# Fitting a minibinder to the oily face of an S100 protein

How do you cover a greasy patch with a polar rim? The site on this mammalian S100 protein is built from leucines, isoleucines and phenylalanines, bordered by acidic side chains and exposed loops. A binder has to bury the oily middle without crowding it, while satisfying the groups around the edge that would otherwise bond with water.

The target sequence: MSTNKFPEELKSIFEKYAAKEGDPDQLSKEELKLLIQTEFPSLLKGPSTLDDLFQELDRNGDGEVSFEEFQVLVKKISQ

The starting minibinder, 91 residues long: SNNLSKAERKAEARKEALETLQRMGNMSPEEQIDRAEKLVEKMIDDPETRANALKAVDRLRERAPQYSKEEVLVLLTILLAFLVLLDDKAQ

In silico complex, binder last:
Amino acid sequence: MSTNKFPEELKSIFEKYAAKEGDPDQLSKEELKLLIQTEFPSLLKGPSTLDDLFQELDRNGDGEVSFEEFQVLVKKISQ
Amino acid sequence: SNNLSKAERKAEARKEALETLQRMGNMSPEEQIDRAEKLVEKMIDDPETRANALKAVDRLRERAPQYSKEEVLVLLTILLAFLVLLDDKAQ
């Protein structure tokens, strides 16, 4: 069952990019861009793709994505 | 649509993705990536999004030796989640 390892590996990948700008528990829009450019570059077709993803992830509107908000993204598959 | 609406097809694809992801933990990264490729073909209706997604899968295949098995699975899950969001937006 992958669920027990899934949160830890997800957090590890999140922190790899979130640590770039100081607060390792928050992902800025630029750090999300770097994640996508590094791991999935073909998904970026232009600035609106990043804007759309960031807007959906930043649920509280504070300009950063917490790990909890990042986990909501992952849950979209399971719903 | 009337035989299987877009919502029903997405629900079926999400269920299949979850079941596949649960079983993929026992597979090699290469097998995980092959299964994810088939999921992208089933889940993503927009042709441009699907093509870009398949390119992302190919890149992950090339870079997979740099990751642990668990990291490959997580990256595939993140990719599929992004794709659901993007495919919904392409509507």

The binder lays its fourth helix across the patch, with Val74, Leu75, Ile78, Phe82 and Leu85 facing the target. Its first helix meets the target's C-terminal end, and its third runs beside the target's loop around Ser42.

All structures and changes in binding here come from computation, not measurement. Each variant is compared with the baseline, the best design up to that point. Substitutions always refer to the binder.

## 1. E48P and L80Y

Introduced into the starting binder, E48P and L80Y are a large predicted setback for binding. Before the change, binder Glu48 grazes target Lys45 and binder Leu80 rests against target Ile77. The variant has no reliable docked structure. Proline could disturb the third helix, or tyrosine could be too bulky, but the pairing hides which matters.

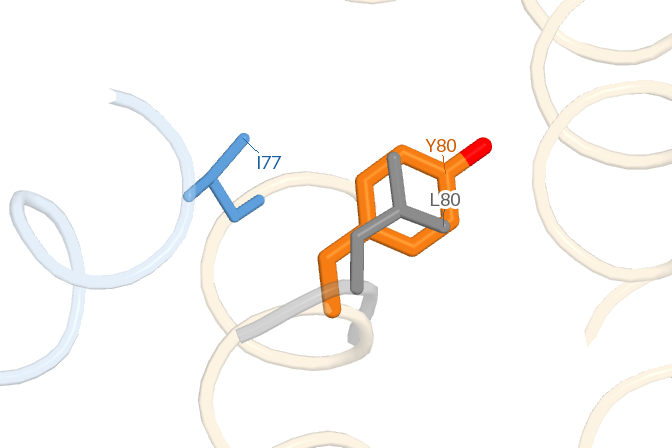
L80Y near target Ile77, overlaid on the earlier pose, with the old side chain gray, the new one orange and target residues blue. Here and below, any dashes link polar atoms that lie close in one sampled model; a bond that most other predictions lack is treated as absent in the text.

## 2. L80R and L85V

For L80R with L85V, predicted binding is much lower. Arginine brings a charge to a position beside target Ile77, while valine shortens a side chain that reaches target Leu53, Glu56 and Leu73. Either might weaken the hydrophobic seal, though the variant cannot be placed with enough certainty to tell.

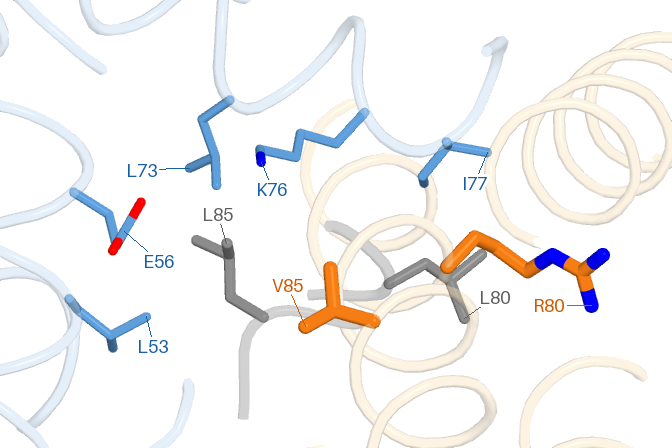
L80R and L85V overlaid on the earlier pose, with target Leu53, Glu56, Leu73 and Ile77.

## 3. L18R and G25Q

It seems that L18R and G25Q, placed in the baseline, are favorable to predicted binding. Both lie in the first helix. Arg18 keeps the leucine's contact with target Ser78, and Gln25 brushes target Ser2 and Lys5, where glycine had no lasting partner. Meanwhile, the binder's third helix loses hydrogen bonds to target Ser42 and Thr38.

The contacts alone do not explain the gain. Arginine may suit the target's polar end, and glutamine generally supports a helix better than glycine. Both substitutions enter the baseline.

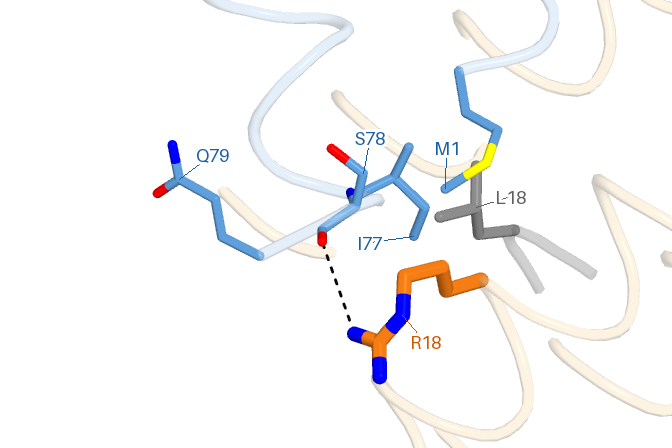
L18R beside target Ile77, Ser78 and Gln79.

## 4. E71A and L85I

Together, E71A and L85I are a predicted improvement. These fourth-helix positions keep their partners: Ala71 touches target Glu9, and Ile85 meets target Leu53, Glu56 and Leu73. Elsewhere, binder Asn52 regains its backbone hydrogen bond to target Ser42, and binder Glu70 and Leu73 reach target Lys5 and Phe6, respectively.

Removing a negative charge beside Glu9 plausibly eases repulsion, although isoleucine's shape may also contribute. Both are carried forward.

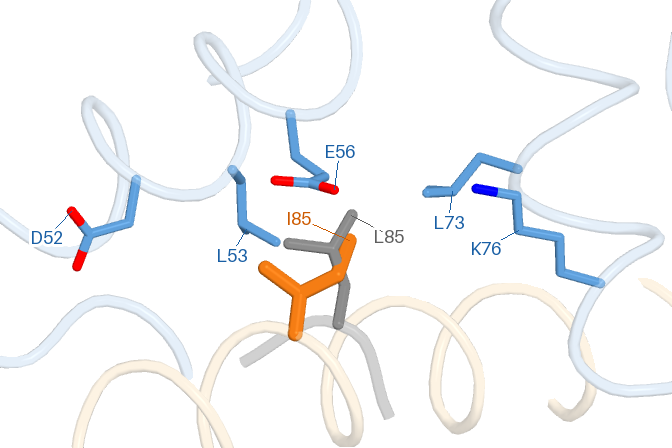
L85I among target Leu53, Glu56 and Leu73.

## 5. R18K and I78F

With R18K and I78F, modelled binding falls sharply. In the baseline, Arg18 touches target Ser78 and Gln79 and hydrogen-bonds to the Gln79 backbone. Lysine retains only the touch on Gln79.

Phe78 adds target Ile13 to the isoleucine's partners, Leu10, Phe40 and Phe70, but nearby binder Phe82 loses target Ile36 and Leu73. The new ring may be displacing its neighbor, so a wider reach need not mean a better fit.

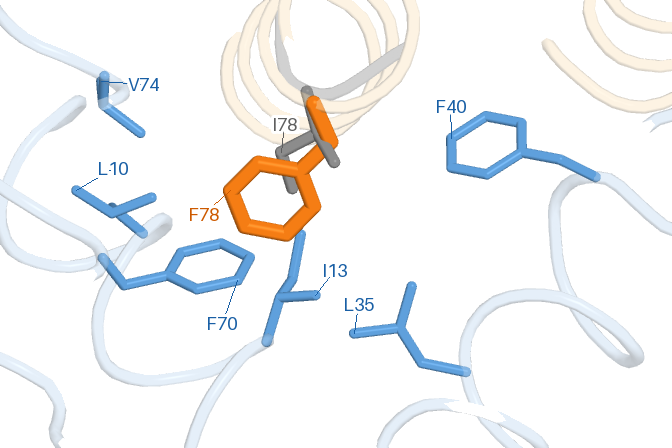
I78F among target Leu10, Ile13, Phe40 and Phe70.

## 6. A36V and T77I

The combination of A36V and T77I appears strongly unfavorable to predicted binding. Position 36, in the second helix, has no persistent target contact either way. Ile77 meets target Phe6 and Val74, just as threonine does. However, binder Ile78 loses target Phe40, and binder Ala71 loses target Glu9. Extra bulk may shift the helices, but these small changes hardly account for such a large drop.

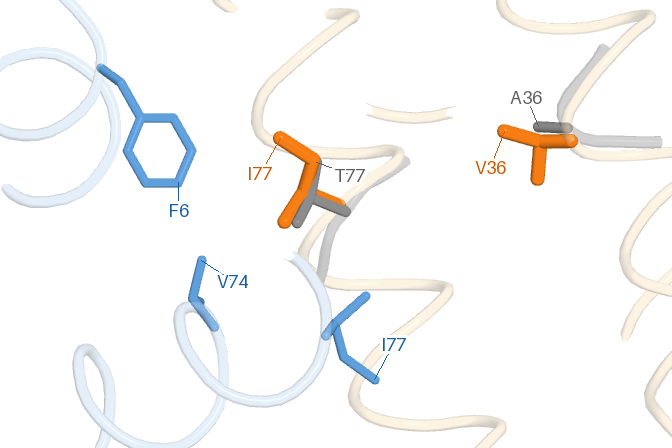
T77I and A36V, with target Phe6, Val74 and Ile77.

## 7. A56L and I85Y

Introduced into the baseline, A56L and I85Y are a predicted setback. Leu56 extends from target Phe40 to Pro41 and Leu43, but gives up alanine's backbone hydrogen bond to target Ser42. Tyr85 hydrogen-bonds to the backbone of target Asp52 and Leu53 while leaving target Leu73. Binder Leu75 also loses target Phe40. The new interactions apparently fail to repay the disturbed packing.

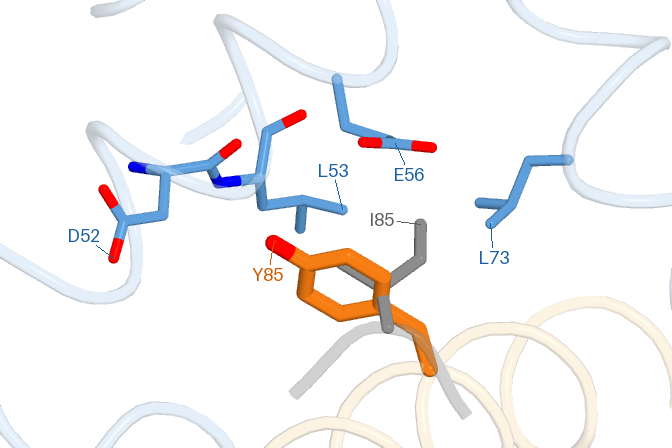
I85Y beside target Asp52, Leu53, Glu56 and Leu73.

## 8. L80F and V84Y

For L80F plus V84Y, computed binding is lower. In the baseline, both positions only skim target Ile77. Phe80 still does, while Tyr84 settles against it, and binder Gln22 gains a hydrogen bond to the backbone of target Ser78. These contacts do not explain the decline; the rings may simply be awkward to accommodate at this edge.

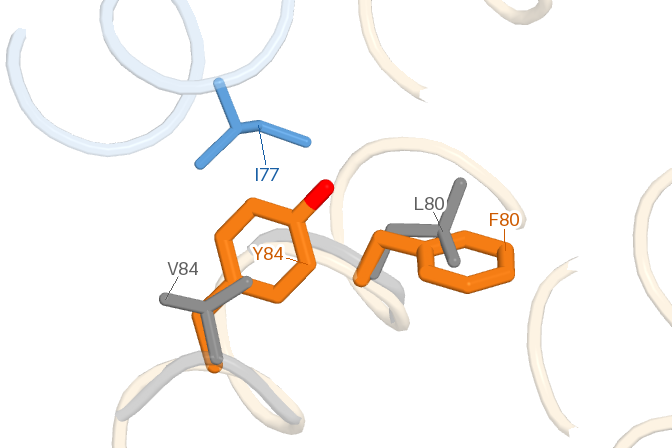
L80F and V84Y near target Ile77.

## 9. L21F and L75V

L21F and L75V look highly unfavorable to predicted binding. Binder Leu21 normally lies against target Ile77, while binder Leu75 spans target Ile13, Glu39 and Phe40. No dependable complex emerges for the variant. Phenylalanine could crowd the first site, and valine could leave a gap at the second.

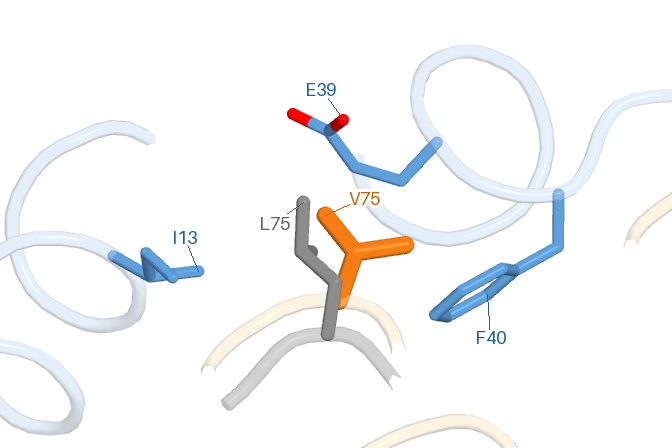
L75V overlaid on the earlier pose, with target Ile13, Glu39 and Phe40.

## 10. R18Y and L86Y

R18Y and L86Y deal a major setback to predicted binding. Tyr18 keeps target Ser78 but loses Gln79, including the backbone hydrogen bond. Near the end of the fourth helix, Tyr86 keeps target Leu43 and Thr49 but loses Leu53. Each ring misses a partner that the more flexible side chain reaches, suggesting that size is no substitute for shape.

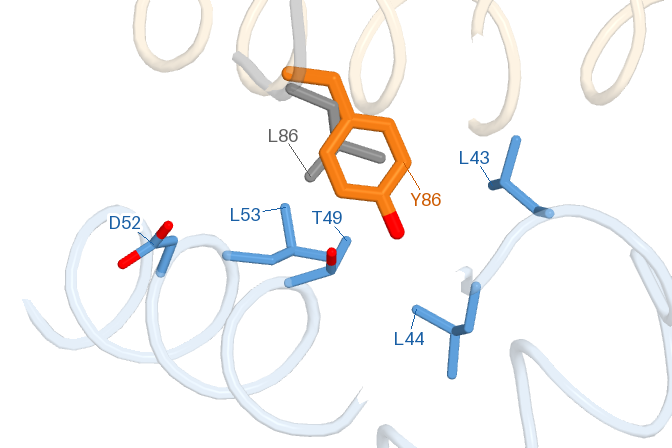
L86Y near target Leu43, Thr49 and Leu53.

## 11. R18Q and T77I

With R18Q and T77I, expected binding is far lower, and the binder's placement is uncertain. Glutamine is neutral and shorter than arginine, so it may not reach the backbone of target Gln79. Yet T77I, beside target Phe6 and Val74, also appears in the steep drop of variant 6 and could be responsible here.

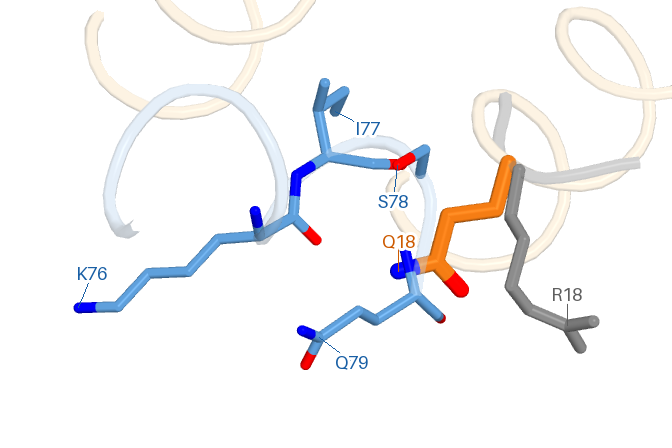
R18Q overlaid on the earlier pose, beside target Ile77, Ser78 and Gln79.

## 12. V74Y and L75K

Placed in the baseline, V74Y and L75K seem very unfavorable to modelled binding. Tyr74 keeps target Phe6 and Glu9 but loses valine's contacts with Leu10 and Ile13. Lys75 forms a salt bridge with target Glu39, abandoning Ile13 and Phe40, and binder Tyr67 loses its hydrogen bond to that same glutamate. A charge pair at the rim is probably poor compensation for so much hydrophobic contact.

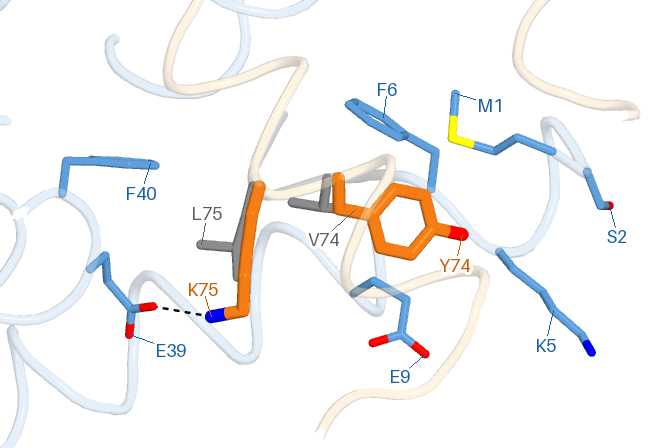
V74Y and L75K with target Phe6, Glu9, Glu39 and Phe40.

## 13. R18I and L86F

R18I with L86F is a setback for predicted binding. Ile18 touches target Ile77 and Ser78, but loses Gln79 and cannot offer a side-chain hydrogen bond. Phe86 preserves leucine's contacts with target Leu43, Thr49 and Leu53. The missing polar bond is the more visible explanation, though the ring may carry its own cost.

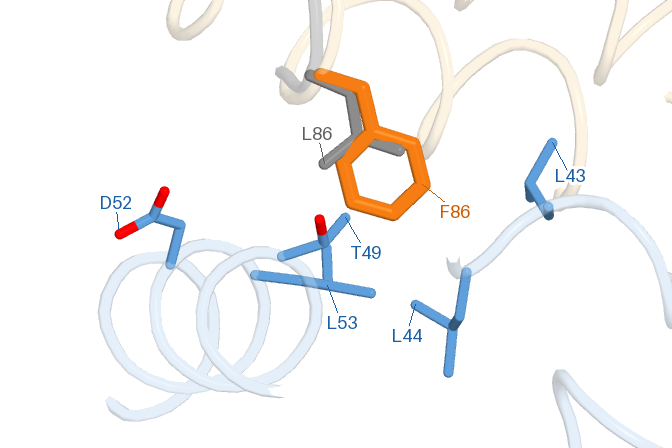
L86F among target Leu43, Thr49 and Leu53.

## 14. L73G and L86F

For L73G and L86F, computed binding is much lower. Glycine removes the binder's contact from this position to target Phe6, and may loosen the fourth helix. This time Phe86 holds target Leu43 and Leu53 but misses Thr49. The drop exceeds that of variant 13, which shares L86F, hinting that glycine is costly here.

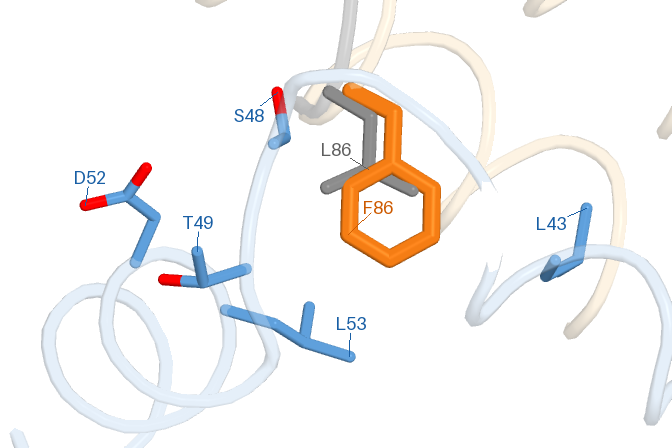
L86F with target Leu43, Thr49, Asp52 and Leu53.

## 15. R63K and L73Y

It seems that R63K and L73Y are inconsequential for predicted binding. Lys63 loses arginine's glancing contacts with target Thr38, Glu39 and Pro41, while Tyr73 maintains the contact with target Phe6. Smaller shifts elsewhere go both ways. Position 73 may accept different large side chains that can cover Phe6, but with no clear gain the baseline stays.

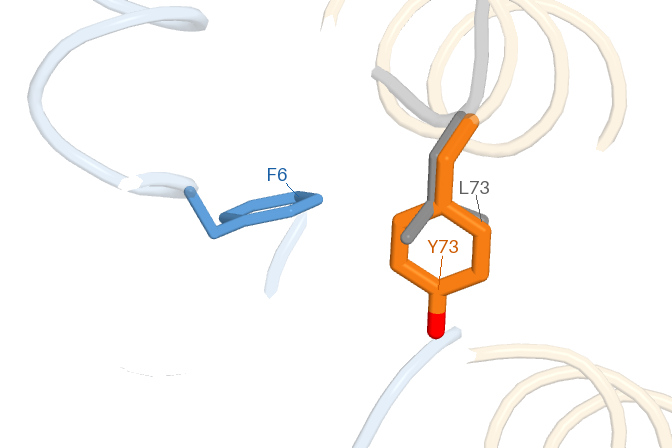
L73Y beside target Phe6.

## 16. R18L and N52W

Introduced together, R18L and N52W are a severe predicted setback, with no trustworthy bound structure. Restoring leucine removes the side chain that hydrogen-bonds to target Gln79. Tryptophan adds a large ring where binder Asn52 makes a backbone hydrogen bond to target Ser42. Since the starting design docks with Leu18, crowding at the loop is a reasonable suspect.

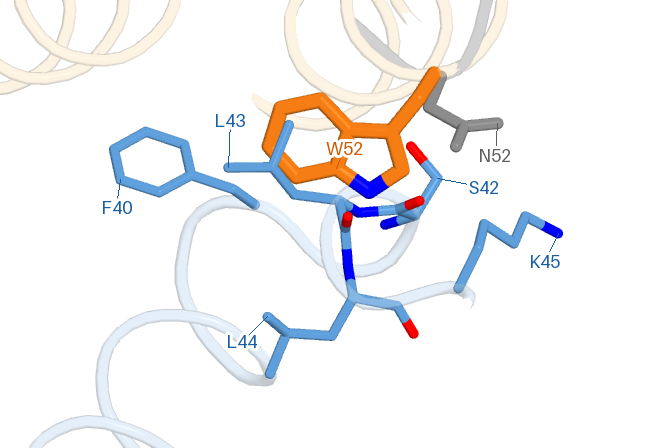
N52W overlaid on the earlier pose, near target Phe40, Ser42 and Leu43.

## 17. N52Q and F82K

For N52Q and F82K, predicted binding is far lower, and the model finds no convincing arrangement. Glutamine lengthens the side chain beside target Ser42. Lysine replaces a ring surrounded by target Ile36, Phe40, Leu43, Leu53, Phe70 and Leu73. Burying a charge in that oily pocket is likely the greater problem, although neither change is tested alone.

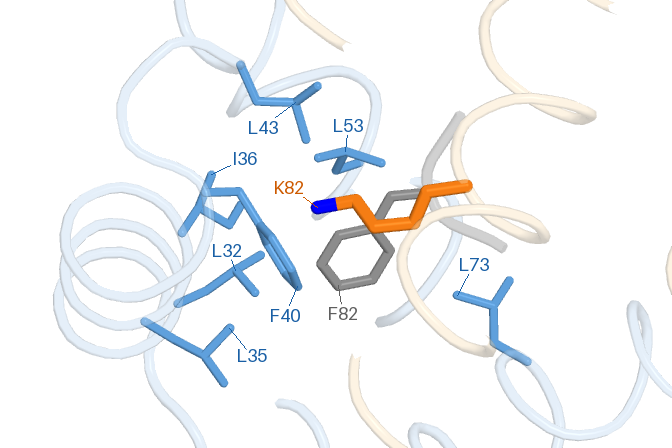
F82K overlaid on the earlier pose, among target Ile36, Phe40, Leu43, Leu53 and Leu73.

## 18. F82M and L86A

F82M and L86A appear strongly unfavorable to predicted binding. Met82 retains target Ile36, Phe40 and Leu53 but loses Leu43, Phe70 and Leu73. Ala86 falls short of all the leucine's partners, and binder Ile85 also loses target Leu73. Both replacements are nonpolar, which suggests that this region must be filled as well as kept oily.

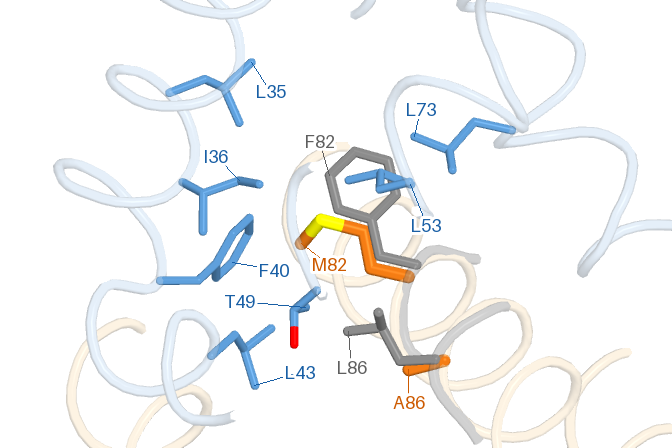
F82M and L86A with target Ile36, Phe40, Leu43, Thr49 and Leu53.

## What this target wants

The best design is variant 4, carrying L18R, G25Q, E71A and L85I. It is predicted to bind much better than the start, with a confidently modelled interface.

Its sequence: SNNLSKAERKAEARKEARETLQRMQNMSPEEQIDRAEKLVEKMIDDPETRANALKAVDRLRERAPQYSKEAVLVLLTILLAFLVILDDKAQ

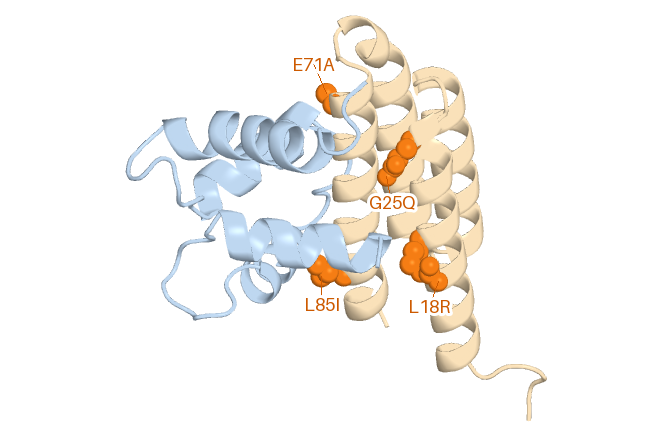
The final complex, with the target pale blue, the binder pale orange and side chains that differ from the start shown as orange spheres.

Because substitutions come in pairs, preferences at single positions remain inferences. The predictions favor a closely fitted hydrophobic stripe on the binder's fourth helix: Val74, Leu75 and Ile78 against the target's first helix and Phe40, Phe82 in the central pocket, and Ile85 and Leu86 over target Leu53. Binder position 73 seems to need a substantial side chain against target Phe6, either leucine or tyrosine.

At the rim, they favor binder Arg18 reaching the target's terminal backbone, Gln25 in the first helix, and a small, uncharged residue at 71 beside target Glu9. Compact Asn52 and Ala56 suit the target's Ser42 loop, and threonine fares better than isoleucine at binder position 77.

The predictions argue against putting charges in the hydrophobic stripe, shrinking its side chains, swapping its aliphatic residues at 74, 78, 85 and 86 for rings, or placing proline or glycine in the contacting helices.